Nanobody mutations at the surface of a bacterial MoaD/ThiS family protein

An arginine, the only helical residue of the site, stood beside two phenylalanines and a methionine on the β-sheet of the target, a bacterial MoaD/ThiS family protein. The site thus offered a nanobody both positive charge and a hydrophobic patch. Every structure, gain and loss described here was estimated by computation, and none was measured.

Target sequence: MIIVNFFTTLRSYLKSRQARIYAEDITILELLQRCEIETGKALVSKLIAEDGTLIPGVMILINGQNILHLQGIRTIVRNGADVAIFPPKSTE

Starting nanobody: EVQLVESGGGLVQPGRSLTLSCAASGFTASIDFMGWYRQAPGKQRELVAAIDGGGTYYADSVKGRFTISRDNAKNSIYLQMNSLRPEDTALYYCAAFDYVPNVMYWGQGTQVTVSS

Predicted complex (target, then binder):
């Protein structure tokens, strides 16, 4: 089981503190798509730009490690991982 | 610059209690999230407990046993760990997220060992 924790304004948007995703090895992108199914809310478009890059200001950690220092949205998340997601700061 | 210093780790017997402390210096108003991670030997680092403006979070493995608290006057967070088990043995890290530079700050870690 992969635990995905949502923080700051993402919690109130999703109306959830976390999602529990049953998977062995999936990419961050696939994980976010699974979180959309669990929450019923758009998530990928809030965190990932159309060109496949993270929206500036988004932070996604796998076991405390920033995915920008790994393989970005293609980083593999293993069973038992802890994922923390922080949305971009509102600038409006 | 934000610096986080943990204390309170040690060797204890199963069923005992410990309180971890994390003192922050250089704290800014843009830091909302603070929390505790832990990493056991051969395991992945995991989020144990956290606090932000919207409340607290606990990992399922520690709910009912651990309590996070925050003292804004001292710029500190604490982790009260009750009913400790051998599987709680880990290096415990304090973390704080600063929204302005979008940076996660980490402490050096404090070792908790639960063994009879």
């Amino acid at each position: 089981m992969i635990i995905v924790n949502f923080f700051t304004t993402l919690r109130s948007y999703l109306k959830s503190r976390q999602a529990r995703i049953y998977a062995e090895d999936i990419t961050i992108l696939e994980l976010l798509q699974r979180c959309e199914i669990e929450t019923g809310k758009a998530l990928v478009s809030k965190l990932i730009a159309e060109d496949g890059t993270l929206i500036p200001g988004v932070m996604i950690l796998i076991n405390g490690q920033n995915i920008l220092h790994l393989q970005g949205i293609r980083t593999i998340v293993r069973n038992g991982a802890d994922v923390a997601i922080f949305p971009p700061k509102s600038t409006e | 610059e934000v610096q986080l210093v943990e204390s309170g780790g040690g060797l204890v017997q199963p069923g005992r209690s410990l309180t971890l402390s994390c003192a922050a210096s250089g704290f800014t108003a843009s830091i909302d999230f603070m929390g505790w991670y832990r990493q056991a030997p051969g395991k992945q680092r995991e989020l144990v407990a956290a606090i932000d403006g919207g409340g607290t979070y606990y990992a399922d493995s520690v709910k009912g046993r651990f309590t996070i608290s925050r003292d804004n006057a001292k710029n500190s967070i604490y982790l009260q760990m009750n009913s400790l088990r051998p599987e709680d043995t880990a290096l415990y890290y304090c973390a704080a997220f600063d929204y302005v530079p979008n940076v996660m700050y980490w402490g050096q870690g404090t070792q908790v060992t639960v063994s009879s």

Numbering is sequential along each chain and follows no antibody scheme. Initially, binder Phe33 in CDR1, Ala50 in CDR2, and Phe97 and Met104 in CDR3 covered the patch formed by target Phe7, Met59 and Phe86. Binder Asp52 formed a salt bridge with the helical arginine, Arg11. Each candidate was made from, and compared with, the best design so far, termed the baseline.

(1) G55S+Y99R reduced predicted binding. In the baseline, binder Gly55 grazed target Arg11 and Arg17, while binder Tyr99 hydrogen-bonded to target Thr8 and rested against Lys89. The candidate could not be placed reliably. An arginine may have been repelled by that lysine, but the two mutations were not separated.

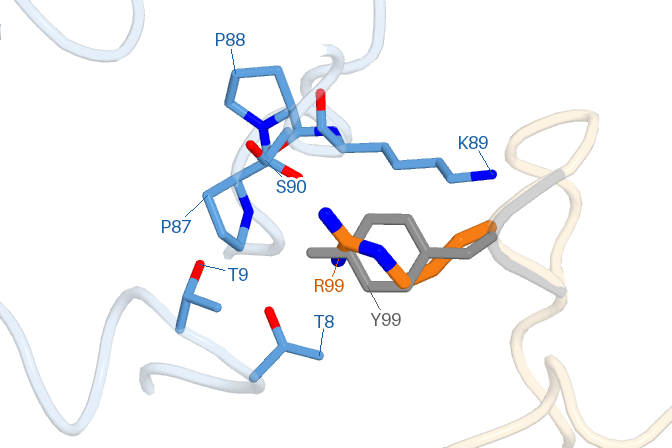
Y99R overlaid on the baseline pose near target Thr8 and Lys89, with the old side chain gray, the new one orange and target residues blue. The close-ups each come from a single predicted structure, whose polar contacts are dashed; the text goes by what most predictions agree on, which may be fewer bonds.

(2) F33M caused a large predicted loss. The CDR1 phenylalanine had lain against target Phe7 and Phe86, and its replacement left no dependable binding orientation. In this particular background, a flexible methionine was apparently a poor substitute for the aromatic ring.

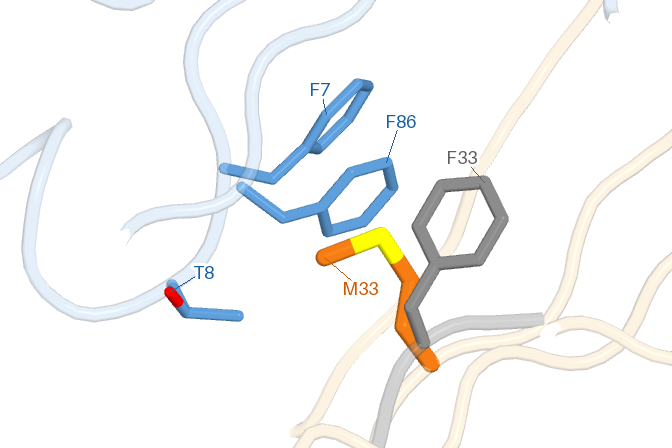
F33M overlaid on the baseline pose beside target Phe7, Thr8 and Phe86.

(3) F97Y+V100E gave a large predicted gain and became the baseline. Binder Tyr97 preserved the packing against target Met59 and Phe86 and added a hydrogen bond to the backbone of target Gly57. Binder Val100 had skimmed target Lys89, whereas Glu100 found no steady partner. Elsewhere, a backbone hydrogen bond formed between binder Arg45 and target Asn63, and another between binder Thr56 and target Arg17 disappeared. Tyrosine plausibly suited the polar edge of a hydrophobic patch, although neither mutation was tested alone.

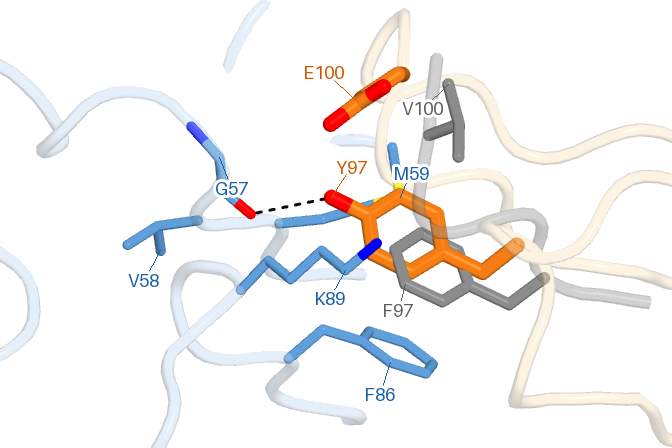
F97Y+V100E with target Gly57, Met59, Phe86 and Lys89.

(4) A50F+E100W ranked far worse. Binder Phe50 contacted target Phe7, as alanine had, and Trp100 made no lasting contact. The Arg45 bond was lost, along with a hydrogen bond from binder Asp52 to the backbone of target Thr8. The larger ring may have crowded CDR2, and the tryptophan may have left hydrophobic surface exposed.

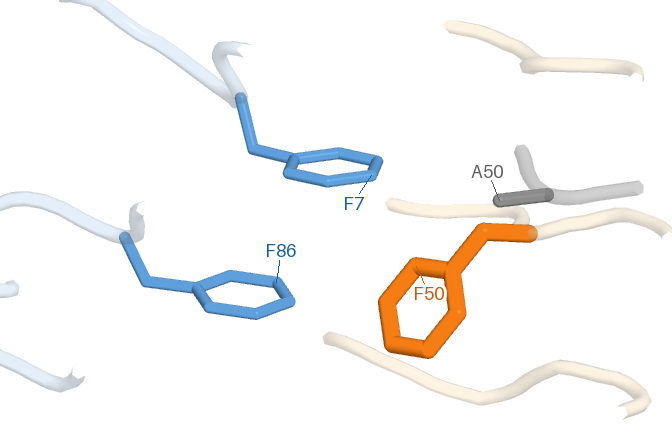
A50F beside target Phe7 and Phe86.

(5) G55D was predicted to destabilize the complex. The new CDR2 aspartate formed a salt bridge with target Arg11, which glycine had only brushed. Binder Asp52, however, replaced Ala50 against target Phe7, and the Arg45 bond disappeared. The added charge pair seemingly did not repay the rearrangement around it.

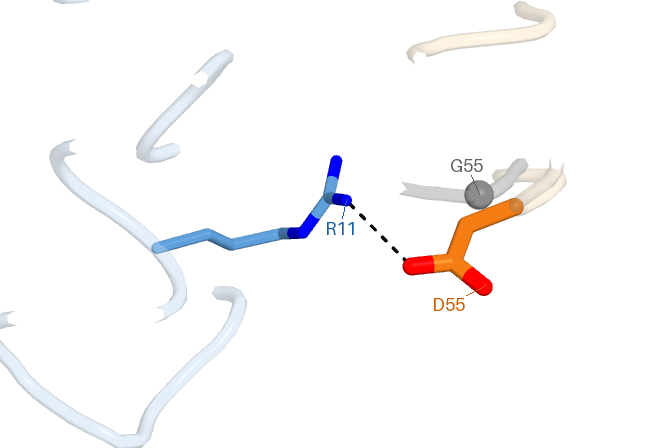
G55D beside target Arg11.

(6) With D32T+G54P, predicted binding fell sharply. Binder Thr32, like the original aspartate, scarcely reached target Thr8, and binder Pro54 gave up a faint contact with target Arg11. The binder also lost its Ala50 packing and the hydrogen bonds of Arg45 and Tyr97. Proline may have distorted the glycine-rich CDR2 turn, although removing the CDR1 charge could also have contributed.

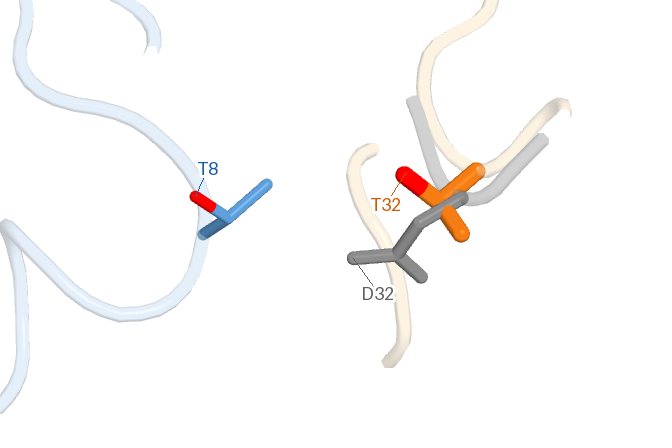
D32T beside target Thr8.

(7) G53P+Y57F ranked far below the baseline. Binder position 53 had no persistent contact before or after, while the ring at binder position 57 exchanged a light touch on target Phe7 for packing against Asn5. The Arg45 bond was again absent. These contacts explained little, leaving proline's restriction of the backbone as a possible cause.

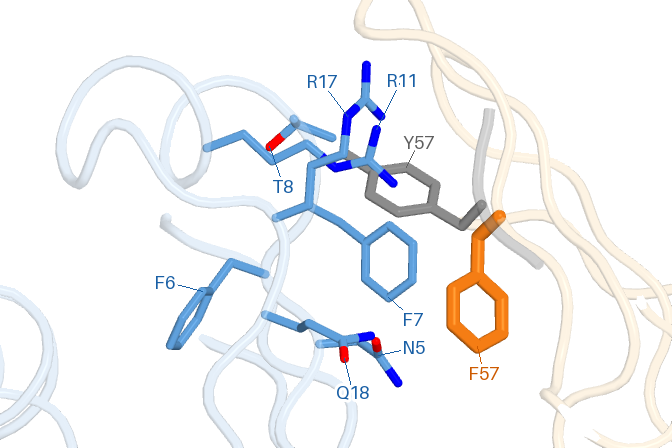
Y57F among target Asn5, Phe7, Arg11 and Arg17.

(8) P101E produced a large predicted loss. Neither residue at this CDR3 position engaged the target steadily, and only the Arg45 bond was lost. Direct contacts therefore did not account for the result. The proline may have held the loop in a shape that positioned its neighbours.

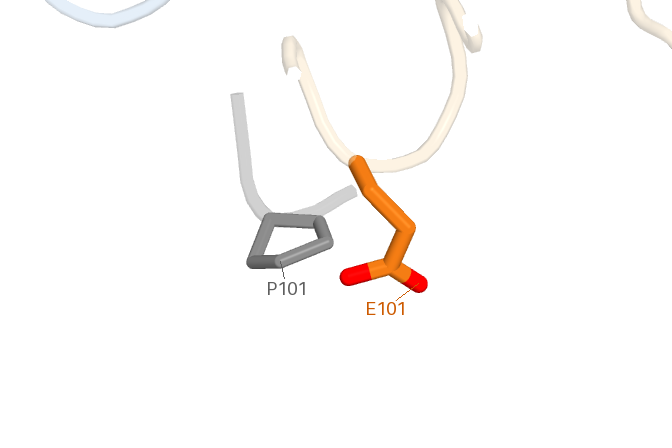
P101E, with no target residue near enough to be drawn.

(9) Predicted binding was reduced by Y57M+Y97V. Binder Met57 lay against target Asn5, whereas tyrosine had grazed Phe7. Binder Val97 still reached target Met59 and Phe86 but lacked the hydrogen bond to target Gly57, and the Arg45 bond also went. A small nonpolar side chain probably reproduced only part of the role of Tyr97, though Met57 may have shared the cost.

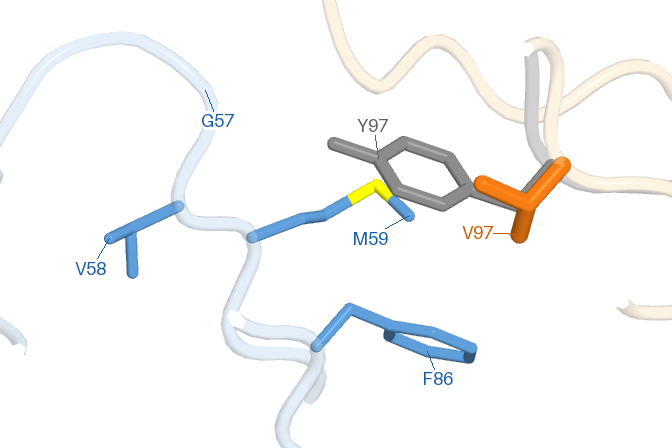
Y97V with target Gly57, Val58, Met59 and Phe86.

(10) D52Y+Y99S was predicted to destabilize the complex greatly. Binder Asp52 had bonded to both Arg11 and the Thr8 backbone of the target, and binder Tyr99 had leaned on target Lys89. No reliable pose emerged. Tyrosine cannot supply the negative charge of a salt bridge, and serine offers little packing surface, so either mutation could have been responsible.

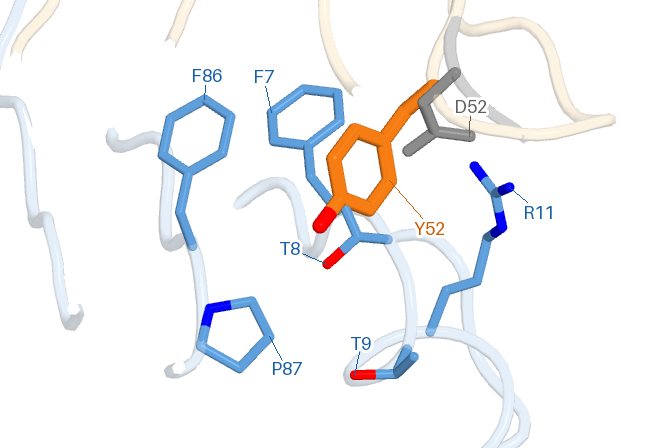
D52Y overlaid on the baseline pose near target Phe7, Thr8 and Arg11.

(11) F33W+D52W ranked far worse. Two bulky indoles replaced the binder's ring on target Phe7 and Phe86 and its carboxylate at target Arg11, and the binding mode became uncertain. Crowding and the missing charge were both plausible causes.

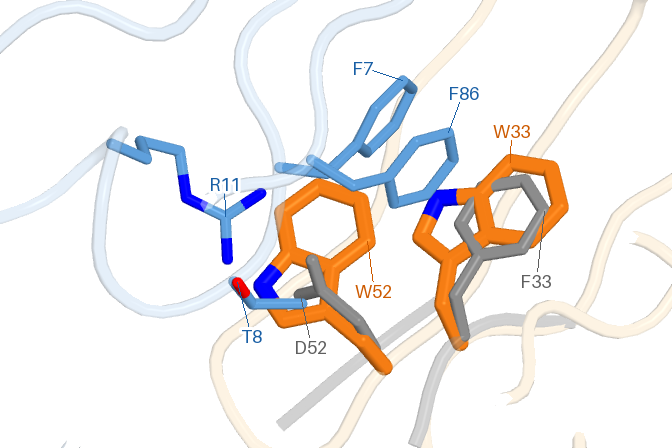
F33W+D52W overlaid on the baseline pose near target Phe7, Thr8, Arg11 and Phe86.

(12) D52E+Y57S led to a large predicted loss. Binder Glu52 retained the bonds to target Thr8 and Arg11 and added packing against Phe7 and Thr8, while binder Ser57 hydrogen-bonded to Arg11. Binder Leu47 and Thr56 gained contacts, but framework Tyr37 left target Gly64 and the Arg45 bond broke. The local contacts did not explain the loss; the longer acid may have shifted the nanobody's seating.

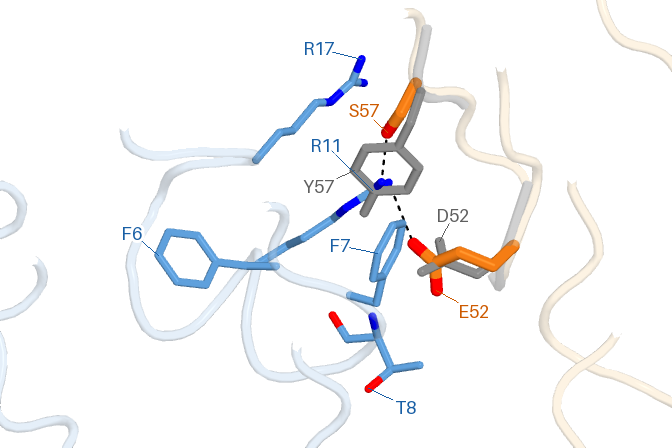
D52E+Y57S with target Phe7, Thr8, Arg11 and Arg17.

(13) F33M, now made alongside Tyr97 and Glu100, improved predicted binding and was carried forward. Binder Met33 kept the packing against target Phe7 and Phe86. Binder Tyr99 gained contact with target Gly57 and a hydrogen bond to the backbone of target Lys89, while Tyr97 lost its bond to Gly57. The contrast with candidate 2 suggested that the value of methionine depended on the accompanying CDR3 sequence.

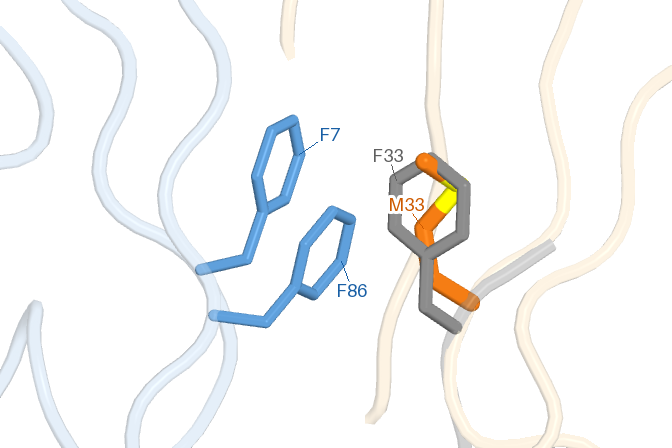
F33M beside target Phe7 and Phe86.

(14) D32S+Y58Q strongly reduced predicted binding. Binder Asp32 had lightly touched target Thr8 and Lys89, whereas serine reached only Thr8. Binder position 58 had no stable contact in either form. Framework Gln44 and Leu47 gained interactions, but the Arg45 bond and both new Tyr99 contacts vanished. Weaker attraction to the lysine was one possible cause.

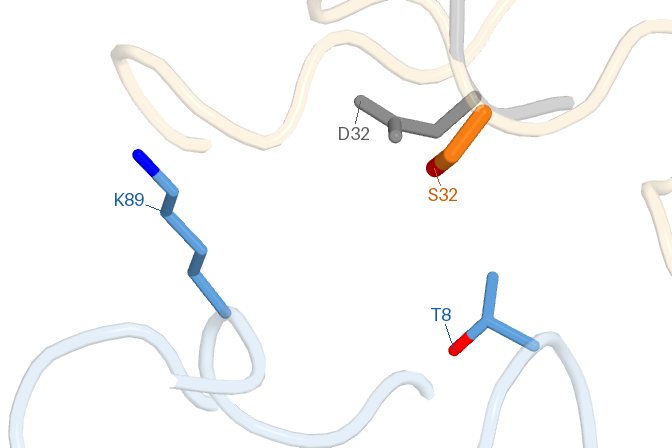
D32S near target Thr8 and Lys89.

(15) D32R ranked far worse than the baseline. It reversed a CDR1 charge close to target Lys89, and no trustworthy pose was obtained. Together with candidates 6 and 14, this single mutation suggested that binder Asp32 mattered despite its sparse contacts, perhaps through electrostatics or loop shape.

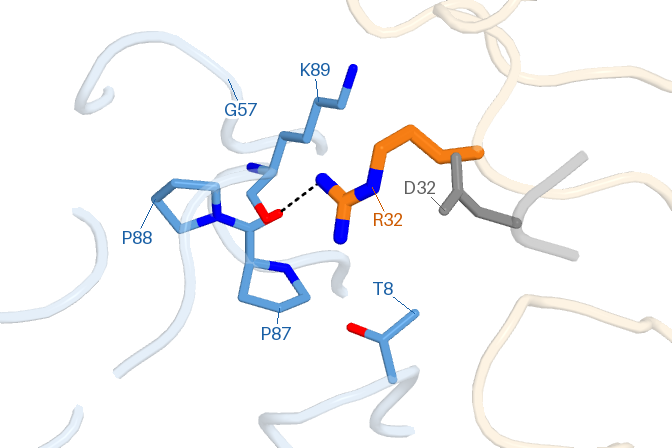
D32R overlaid on the baseline pose near target Thr8, Pro88 and Lys89.

(16) A large predicted loss followed D52E+G55D. Binder Asp52 had been paired with target Arg11, with binder Gly55 just within reach, but the candidate's orientation could not be established. Both mutations had appeared in earlier losses, suggesting that the placement of negative charge around this arginine counted for more than its amount.

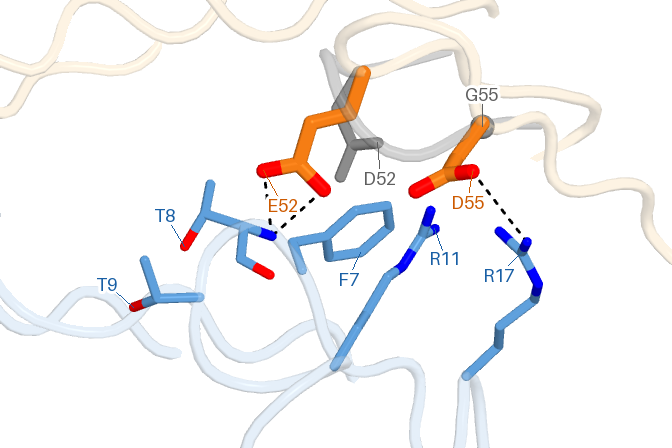
D52E+G55D overlaid on the baseline pose near target Thr8, Arg11 and Arg17.

(17) Y57T+Y99Q was predicted to stabilize the complex and was retained. Binder Tyr57 had by then settled against target Phe7, Arg11 and Arg17; threonine shed that packing but kept a hydrogen bond to Arg11. Binder Gln99 stayed against target Lys89 and bonded to the backbone of Pro87 instead of Lys89. Binder Glu100 gained a salt bridge with that lysine and Leu47 met target Asn5, while binder Tyr37 and Met104 left target Gly64 and Met59, respectively. Smaller polar residues may have fitted these edges better, but their contributions were not isolated.

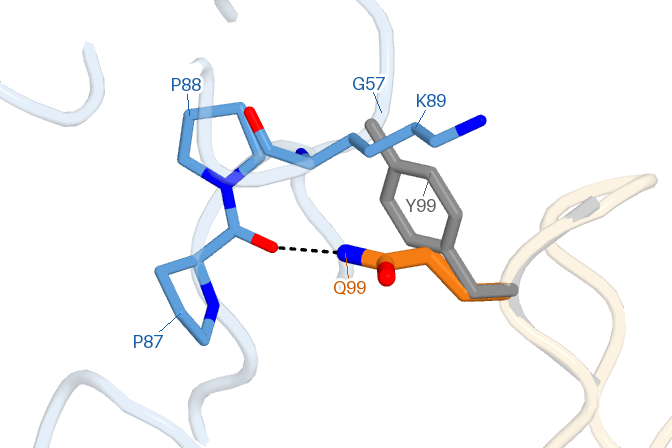
Y99Q with target Gly57, Pro87, Pro88 and Lys89.

Candidate 17 was the best design overall, carrying F33M+Y57T+F97Y+Y99Q+V100E. It ranked far better than the starting nanobody, and its interface was predicted with confidence.

Final nanobody: EVQLVESGGGLVQPGRSLTLSCAASGFTASIDMMGWYRQAPGKQRELVAAIDGGGTTYADSVKGRFTISRDNAKNSIYLQMNSLRPEDTALYYCAAYDQEPNVMYWGQGTQVTVSS

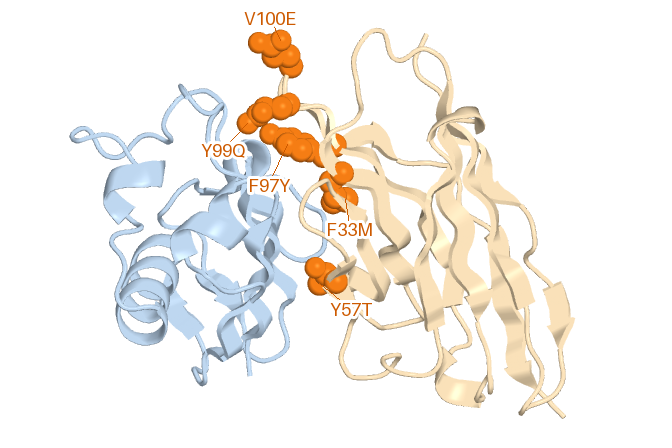
The final complex, with the target pale blue, the binder pale orange and side chains that differ from the start shown as orange spheres.

Overall, the predictions favored a hydrophobic centre with a carefully placed polar rim. Binder Met33, Ala50, Tyr97 and Met104 covered target Phe7, Met59, Leu61 and Phe86, with methionine preferred at position 33 only after F97Y+V100E. Target Arg11 was best met by a short acid at binder position 52 and a hydroxyl at 57, although neither position was mutated alone. The target loop from Pro87 to Lys89 accepted an amide at binder position 99 and an acid at 100. In the framework, Asp60 paired with target Arg20 and Arg45 bonded to target Asn63, a link missing from many lower-ranked candidates.

The predictions also favored keeping binder Asp32 and Pro101, although they made little or no contact. They disfavored candidates that replaced the CDR2 glycines at 53 to 55, lengthened the acid at 52, or introduced bulkier aromatic side chains at 33, 50 or 52.